# Shaping an antibody against HypC

The target was HypC from Alphaproteobacteria, a small protein that helps hydrogenases mature. Its site was a patch of strands and loops where hydrophobic side chains lay among acidic ones, and the binder was an antibody Fv. Every structure and binding effect described here was computed rather than measured.

Target sequence: MCMGIPMKVREVGFGYAVCDDRGAERIIDTMLVGEVKQDDWLLVFIDAAREVIAEEDALKIRDALKAVQLAMIGDGNLDHLFADLTNVAPAQSDK

Starting antibody: VH: QVQLQQPGAELVKPGASVKLSCKASGYIFTGYYMNWVKQRPGQGLEWIGNIAPRNGKTNYNEKFKRKATLTVDTSSSTAYMQLSSLTSDDSAVYYCVRFDLLHSGRSYWGQGTLVTVSA VL: DIVMTQAAPSVSVTPGESVSISCRSSKSLVISVGLIMLYWFLQRPGQSPQLLIYRASNRVSGVPDRFSGSGSGTAFTLRISRVEAEDVGVYYCLQGAQTPPTFGAGTKLELK

Folding the sequences together gives this model.
Amino acid sequence: MCMGIPMKVREVGFGYAVCDDRGAERIIDTMLVGEVKQDDWLLVFIDAAREVIAEEDALKIRDALKAVQLAMIGDGNLDHLFADLTNVAPAQSDK
Amino acid sequence: QVQLQQPGAELVKPGASVKLSCKASGYIFTGYYMNWVKQRPGQGLEWIGNIAPRNGKTNYNEKFKRKATLTVDTSSSTAYMQLSSLTSDDSAVYYCVRFDLLHSGRSYWGQGTLVTVSA
Amino acid sequence: DIVMTQAAPSVSVTPGESVSISCRSSKSLVISVGLIMLYWFLQRPGQSPQLLIYRASNRVSGVPDRFSGSGSGTAFTLRISRVEAEDVGVYYCLQGAQTPPTFGAGTKLELK
Repeated sequence: MCMGIPMKVREVGFGYAVCDDRGAERIIDTMLVGEVKQDDWLLVFIDAAREVIAEEDALKIRDALKAVQLAMIGDGNLDHLFADLTNVAPAQSDK
Repeated sequence: QVQLQQPGAELVKPGASVKLSCKASGYIFTGYYMNWVKQRPGQGLEWIGNIAPRNGKTNYNEKFKRKATLTVDTSSSTAYMQLSSLTSDDSAVYYCVRFDLLHSGRSYWGQGTLVTVSA
Repeated sequence: DIVMTQAAPSVSVTPGESVSISCRSSKSLVISVGLIMLYWFLQRPGQSPQLLIYRASNRVSGVPDRFSGSGSGTAFTLRISRVEAEDVGVYYCLQGAQTPPTFGAGTKLELK
């Protein structure tokens, strides 16, 4: 399943944003979202933003992505993190 | 084939409003901004604003935010621009445009609607 | 707003010759990842504009290779080799580095 990656906006232009993806700059297509401002958080699939999300939600999604990585290599009690993600992932509900 | 269909002309009186339509076909309407561009005879091109059909959010050029109102009807894949308080300066051709400028280098333009503001 | 200047309102060229059209911006169009957010459009008489060149130097699919774009920063050039009658029209540059995107005033290409 392709999961959305939360990224913070550093620079905004016409139809694009330059975002921070874990310390690396990436150019993100913003044609599917409304107004984007510096320091907004975007939920990004591949190279396109699907939604502007709150920072709190971005951090929860990031934690859930880390939990998925941990589940792939090891075991742990991660059910509460996945429950938080499903409550917060509006890009998967905004079709 | 991506197509944007606009009426050819509108004749309106000063002080009135007009609502221009742009019917999209050949692509997923809610997947892209719809842009509007003004061209006065013998003048250049000006970007008016755009609208995201998925959620109705708009971005306006400051010059036009008191002149133009952008809306969409997703059930008919149609974008609209209402121009209010018309003056002779509003006489122009108005295009709807889908810009795909970042990756694919494409643009899809309607044929334009000539708005003539005349007493 | 970024101001786009096309200093020549028109150029005349003999068919088969080459011509260059200039465009300048009031601010650099190079964004932080190194892309150049400059575009060239042609509007033939009676037609809607069509995109020829994106991100300064990339030809749109189907555009003849006699069209080439160059430049960076604030100065840009569209070169048309072996000009043909179908190249007649108005050429506009557009910046997409910031909102609102803004066009140059246009340069009309005429045949002698």

Numbering runs sequentially along each chain. H: and L: mark heavy- and light-chain residues, and residues without a prefix belong to the target. Each mutant was built on, and compared with, the best design so far, called the parent.

## The surfaces around Met31, Phe14 and Tyr16

Our model suggested that H:Tyr33Phe + L:Gly96Met hindered recognition of the target. In CDR-H1, the tyrosine had lain against Met31, Val33 and Gly34 and hydrogen-bonded to their backbone. Phenylalanine, lacking the hydroxyl, kept only the packing on Met31 and Gly34. In CDR-L3, methionine preserved the glycine's backbone bond to Phe14 and leaned on that residue, but H:Leu101 lost its own contact there, perhaps through crowding.

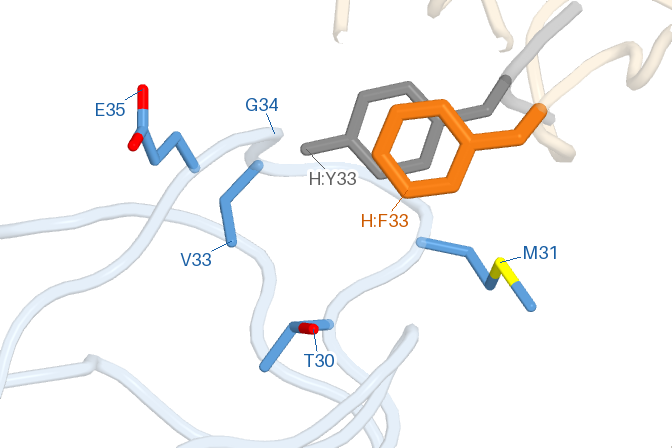
H:Tyr33Phe beside Met31, Val33 and Gly34, with the old side chain gray, the new one orange and the target's residues blue. Dashes in these pictures mark polar contacts in a single prediction; only those that persist from model to model count as bonds in the text.

Carrying H:Phe99Ile + H:Leu102Glu + L:Gly96Pro, the binder was predicted to attach far less firmly. H:Phe99 and L:Gly96 had both engaged Phe14, while H:Leu102, in CDR-H3, had covered Tyr16, Ile27 and Asp29. The mutant could not be placed reliably, so explanations were guesses: glutamate may have been repelled by Asp29, and proline has no backbone NH to donate.

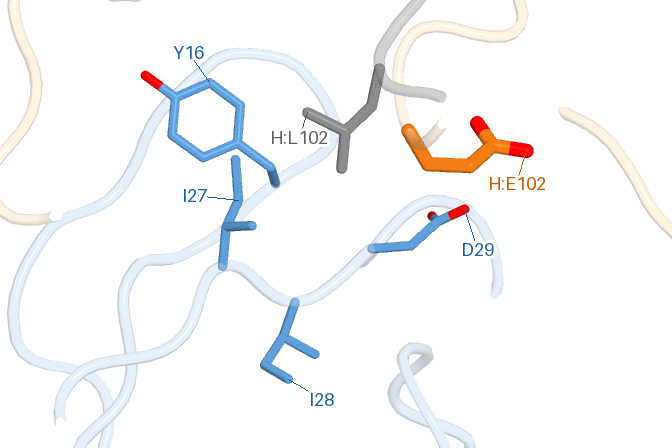
H:Leu102Glu with Tyr16, Ile27 and Asp29.

Under H:Leu102Trp + L:Ser32Trp, modelled binding was much worse. Again no trustworthy pose emerged. Tryptophan may have fitted the leucine's niche poorly, and in CDR-L1 it removed a serine that had hydrogen-bonded to Glu11.

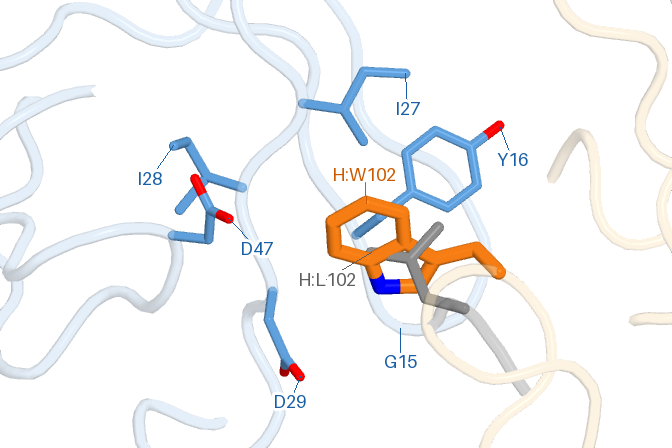
H:Leu102Trp with Tyr16, Ile27 and Asp29.

The model indicated that H:Leu102Thr + L:Ile31Leu impaired recognition. Both original residues had rested on Tyr16. The new arrangement was uncertain, but a shorter, more polar threonine and a differently branched leucine could each have covered that ring less well.

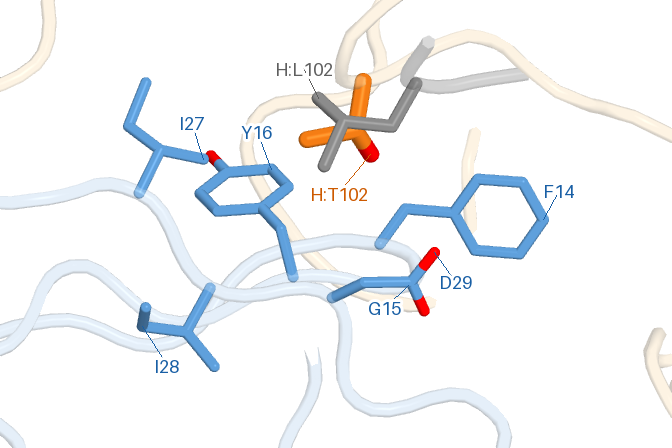
H:Leu102Thr with Tyr16, Ile27 and Asp29.

## The Gly13 edge and the region of Asp47

With H:Thr30Ile + L:Thr99Asn, the binder was expected to hold about as firmly. The isoleucine merely grazed Leu32, where threonine had made no steady contact. Asparagine turned a faint contact with Gly13 and Phe14 into a hydrogen bond to the Gly13 backbone, while H:His103 stopped packing against Asp47. These changes may have offset each other.

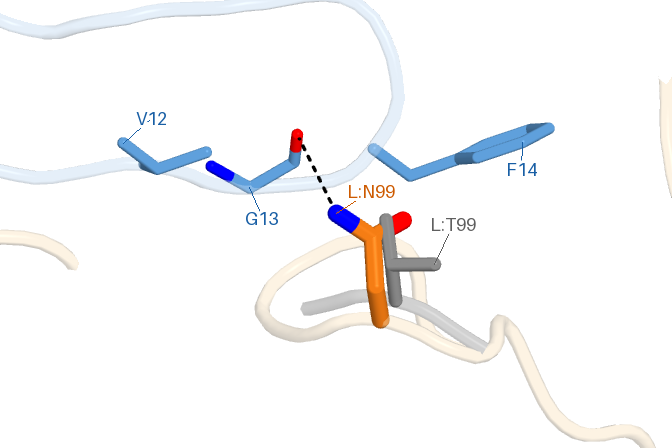
L:Thr99Asn beside Val12, Gly13 and Phe14.

Under H:His103Arg + L:Thr99Ser + L:Pro101Ala, predicted binding was better, and this mutant became the parent. Histidine had hydrogen-bonded to Asp47. The longer arginine stayed against Asp47 but bonded to the Ile27 backbone, and its positive charge plausibly suited this acidic neighborhood. Serine only brushed Phe14, and alanine retained the proline's contact with it. Elsewhere, H:Tyr32 settled on Met31, H:Tyr33 on Gly15 and H:Arg54 on Leu32, although contacts with Ile27, Asp29 and Val33 were lost. No single replacement could claim the gain.

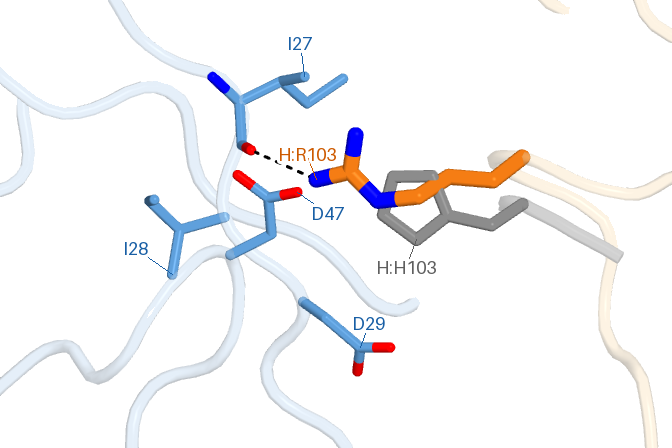
H:His103Arg with Ile27, Asp29 and Asp47.

## The loop from Thr30 to Glu35 and its neighbors

Our model suggested that H:Gly31Arg + H:Arg54Leu + L:Gly96Leu weakened recognition. The new arginine, like the glycine before it, hardly reached the target. In CDR-H2, leucine still met Leu32 but could not supply the old arginine's hydrogen bond to the Arg50 backbone, one possible cost. L:Leu96 kept its backbone bonds and added packing on Phe14, to no net benefit.

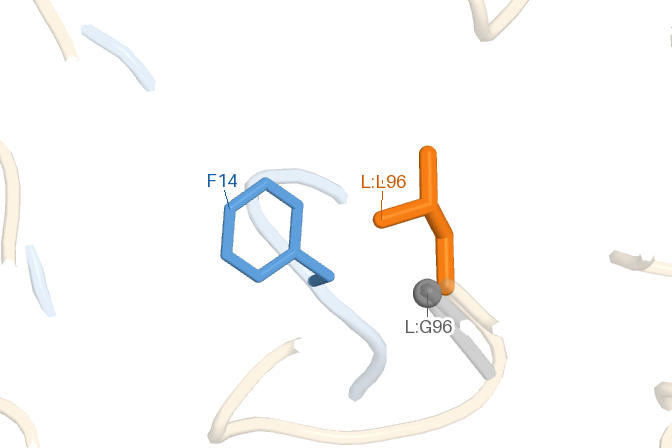
L:Gly96Leu next to Phe14.

Bearing H:Asn50Arg + H:Arg103Lys, the binder was predicted to grip much less firmly. H:Arg50 pressed on Phe14, which asparagine had only skimmed, and the lysine traded the Ile27 backbone bond for a salt bridge with Asp47. The contacts did not explain so large a drop, though placing a charge against Phe14 may have been costly.

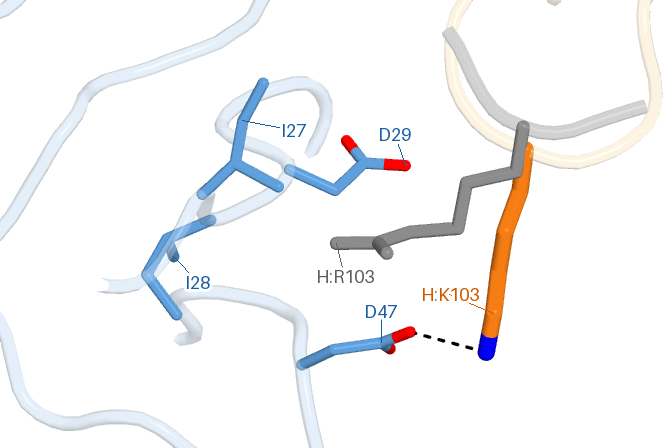
H:Arg103Lys with Ile27, Asp29 and Asp47.

Under H:Tyr33Asn + L:Gln98Leu, computed binding was worse. In this parent, the tyrosine had spanned Gly15, Thr30, Met31 and Gly34. Asparagine reached only Met31, and its backbone hydrogen bond there probably could not make up for a broad ring. CDR-H2 also lost contacts with Leu32 and Val33, while L:Leu98 remained peripheral, like the glutamine.

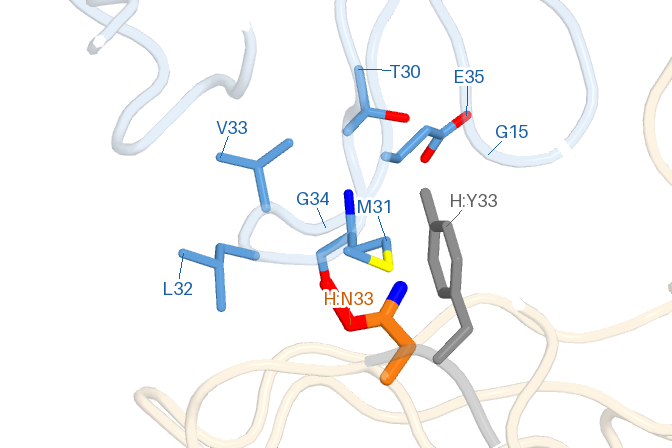
H:Tyr33Asn with Gly15, Thr30, Met31 and Gly34.

The model indicated that H:Tyr33Thr + H:Asp100Asn + L:Ile31Leu severely hindered recognition. Threonine, too, held only Met31, again suggesting that a small residue left this loop poorly covered. H:Asn100 lost the aspartate's slight touch on Met31. L:Leu31 stayed on Tyr16, but its neighbor L:Ser32 let go of Glu11.

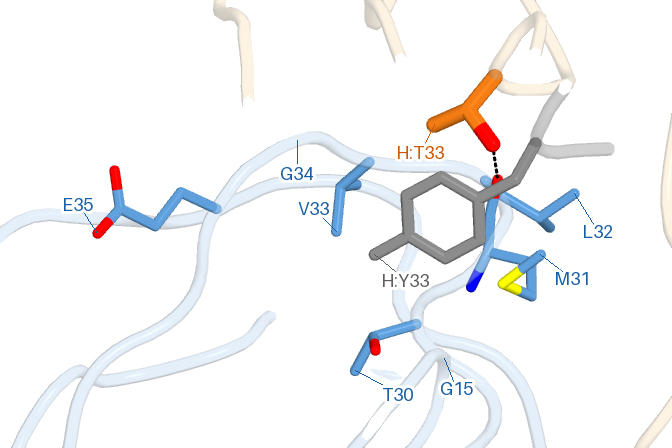
H:Tyr33Thr with Gly15, Thr30, Met31 and Gly34.

Carrying H:Tyr33Phe + L:Leu35Thr, the binder was expected to attach more firmly, and both replacements went forward. Phenylalanine gave up the tyrosine's hydrogen bonds and its contact with Thr30 but still covered Gly15, Met31 and Gly34, so the ring seemed to matter more than the hydroxyl. Threonine, like leucine, scarcely touched Ile27, but L:Ile31 and L:Val33 moved onto it, the latter leaving Val18. H:Tyr33Phe had fared worse earlier, with a different partner and parent, so context evidently mattered.

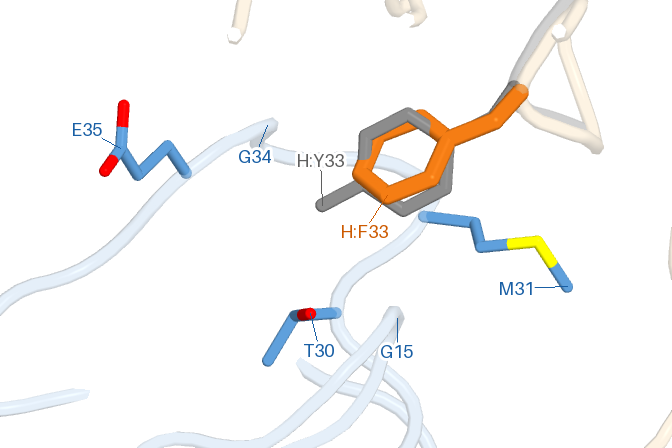
H:Tyr33Phe with Gly15, Thr30, Met31 and Gly34.

## The rims at Glu35 and Ile27

Under H:Lys57Ile + L:Thr35Arg + L:Ala101Met, predicted binding was far worse. The lysine had hovered near Val33 and Gly34, the threonine near Ile27, and the alanine had sat against Phe14. No dependable pose was found. Extra bulk near Phe14 or Ile27 may have interfered, as may the loss of a positive charge facing an acidic target.

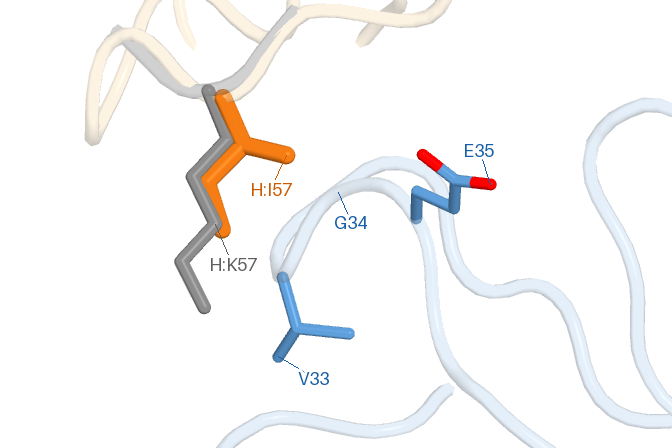
H:Lys57Ile near Val33, Gly34 and Glu35, with the mutant laid onto the parent's pose.

Our model suggested that L:Thr35Leu + L:Pro100Thr enhanced recognition, making this the next parent. The restored leucine remained marginal to Ile27, and L:Thr100 just reached Phe14, where proline had made no steady contact. The larger shifts were indirect: H:Lys57 packed against Gly34 and bonded to the Glu35 backbone, and L:Ile31 moved from Ile27 to Glu11. Removing the rigid proline may have let CDR-L3, and with it the whole Fv, settle differently.

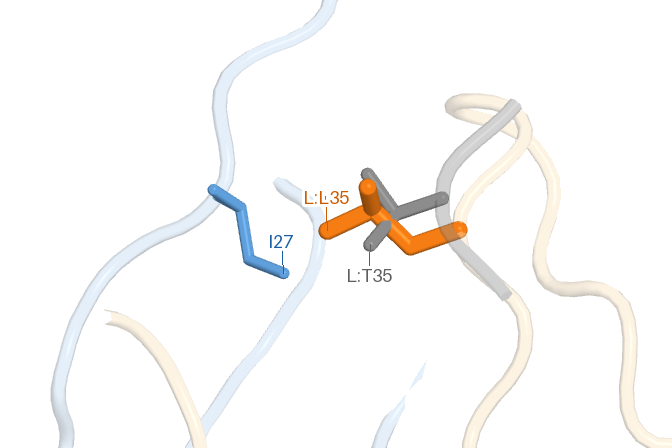
L:Thr35Leu beside Ile27.

## CDR-H3 over the central patch

With H:Leu102Val + H:Arg103Tyr + L:Ala97Leu, the binder was predicted to hold far less firmly. Its pose could not be established. Valine may have fallen short of Tyr16 and Ile27, tyrosine removed the charge beside Asp47, and leucine added bulk where alanine had skimmed Val12, Gly13 and Tyr16.

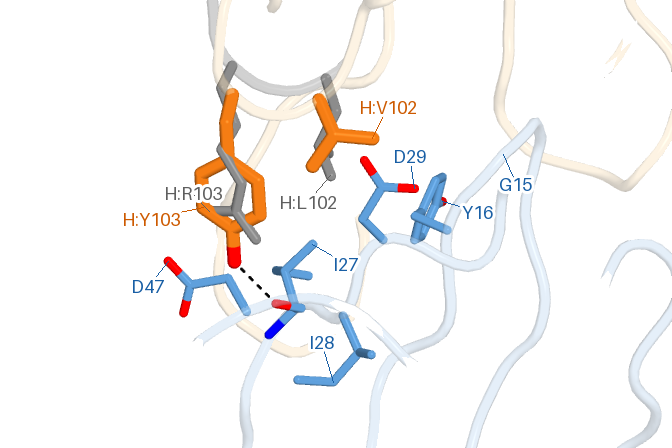
H:Arg103Tyr + H:Leu102Val with Tyr16, Ile27, Asp29 and Asp47.

Under H:Thr58Lys + H:Phe99Leu, modelled binding was essentially unaffected. Lysine stayed as remote from Glu35 as threonine had been. Leucine took over the packing on Phe14, suggesting that this contact did not require an aromatic ring.

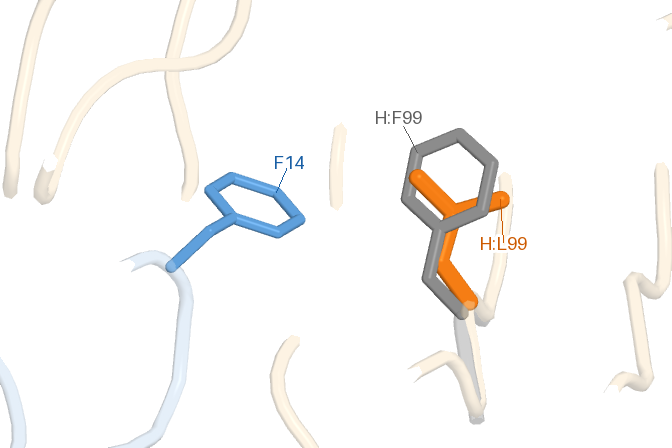
H:Phe99Leu against Phe14.

The model indicated that H:Leu101Ser + H:Arg103Met left recognition about the same. Serine abandoned the leucine's contact with Phe14 and hydrogen-bonded to Asp29, while methionine left the arginine's partners, Ile27 and Asp47, for Phe14. The positions appeared to have exchanged polar and hydrophobic roles, and the parent was retained.

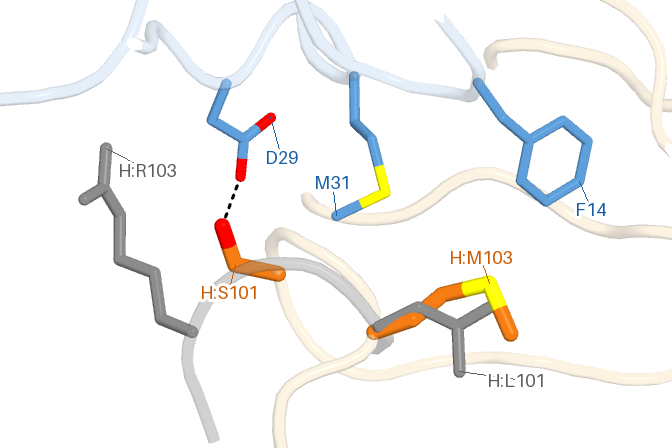
H:Arg103Met + H:Leu101Ser with Phe14, Asp29 and Met31, the parent laid onto the mutant's pose.

## The whole interface

The best design carried H:Tyr33Phe + H:His103Arg + L:Thr99Ser + L:Pro100Thr + L:Pro101Ala. It was predicted to bind far better than the starting antibody, with a confidently modelled interface.

Final antibody: VH: QVQLQQPGAELVKPGASVKLSCKASGYIFTGYFMNWVKQRPGQGLEWIGNIAPRNGKTNYNEKFKRKATLTVDTSSSTAYMQLSSLTSDDSAVYYCVRFDLLRSGRSYWGQGTLVTVSA VL: DIVMTQAAPSVSVTPGESVSISCRSSKSLVISVGLIMLYWFLQRPGQSPQLLIYRASNRVSGVPDRFSGSGSGTAFTLRISRVEAEDVGVYYCLQGAQSTATFGAGTKLELK

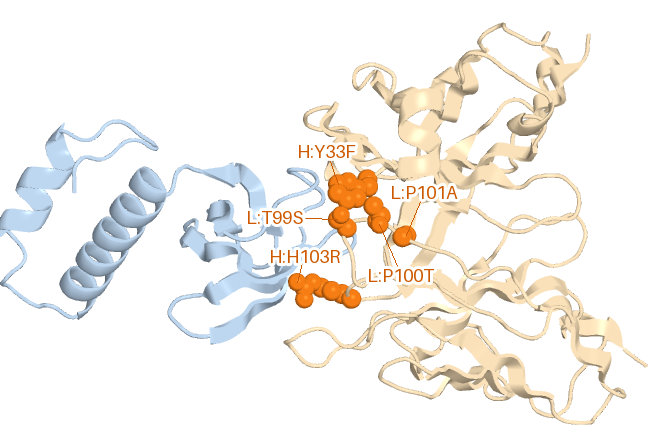
The final complex, with the target pale blue, the binder pale orange and the side chains that differ from the start as orange spheres.

The predictions favored a hydrophobic enclosure for Phe14, built from H:Trp47, H:Phe99, H:Leu101 and a small L:Ala101, with backbone bonds from L:Gly96 and L:Gln98. They favored an aromatic ring at H:33 across Gly15, Met31 and Gly34, and aliphatic cover for Tyr16 and Ile27, chiefly from H:Leu102 and L:Ile31. Around this core, the preferred design offered hydroxyls and positive charges: L:Ser32 to Glu11 and Glu25, L:Ser99 to Glu35, H:Arg54 to Glu51, H:Lys57 to the Glu35 backbone, and H:Arg103 to the Ile27 backbone beside Asp47. That last arginine was dispensable when H:101 changed with it.

The predictions argued against shrinking H:33, replacing H:Leu102 or L:Gly96, and putting charged or bulkier residues at H:50 or L:101 beside Phe14. Because replacements always came in groups, these warnings remained inferences from the company each one kept.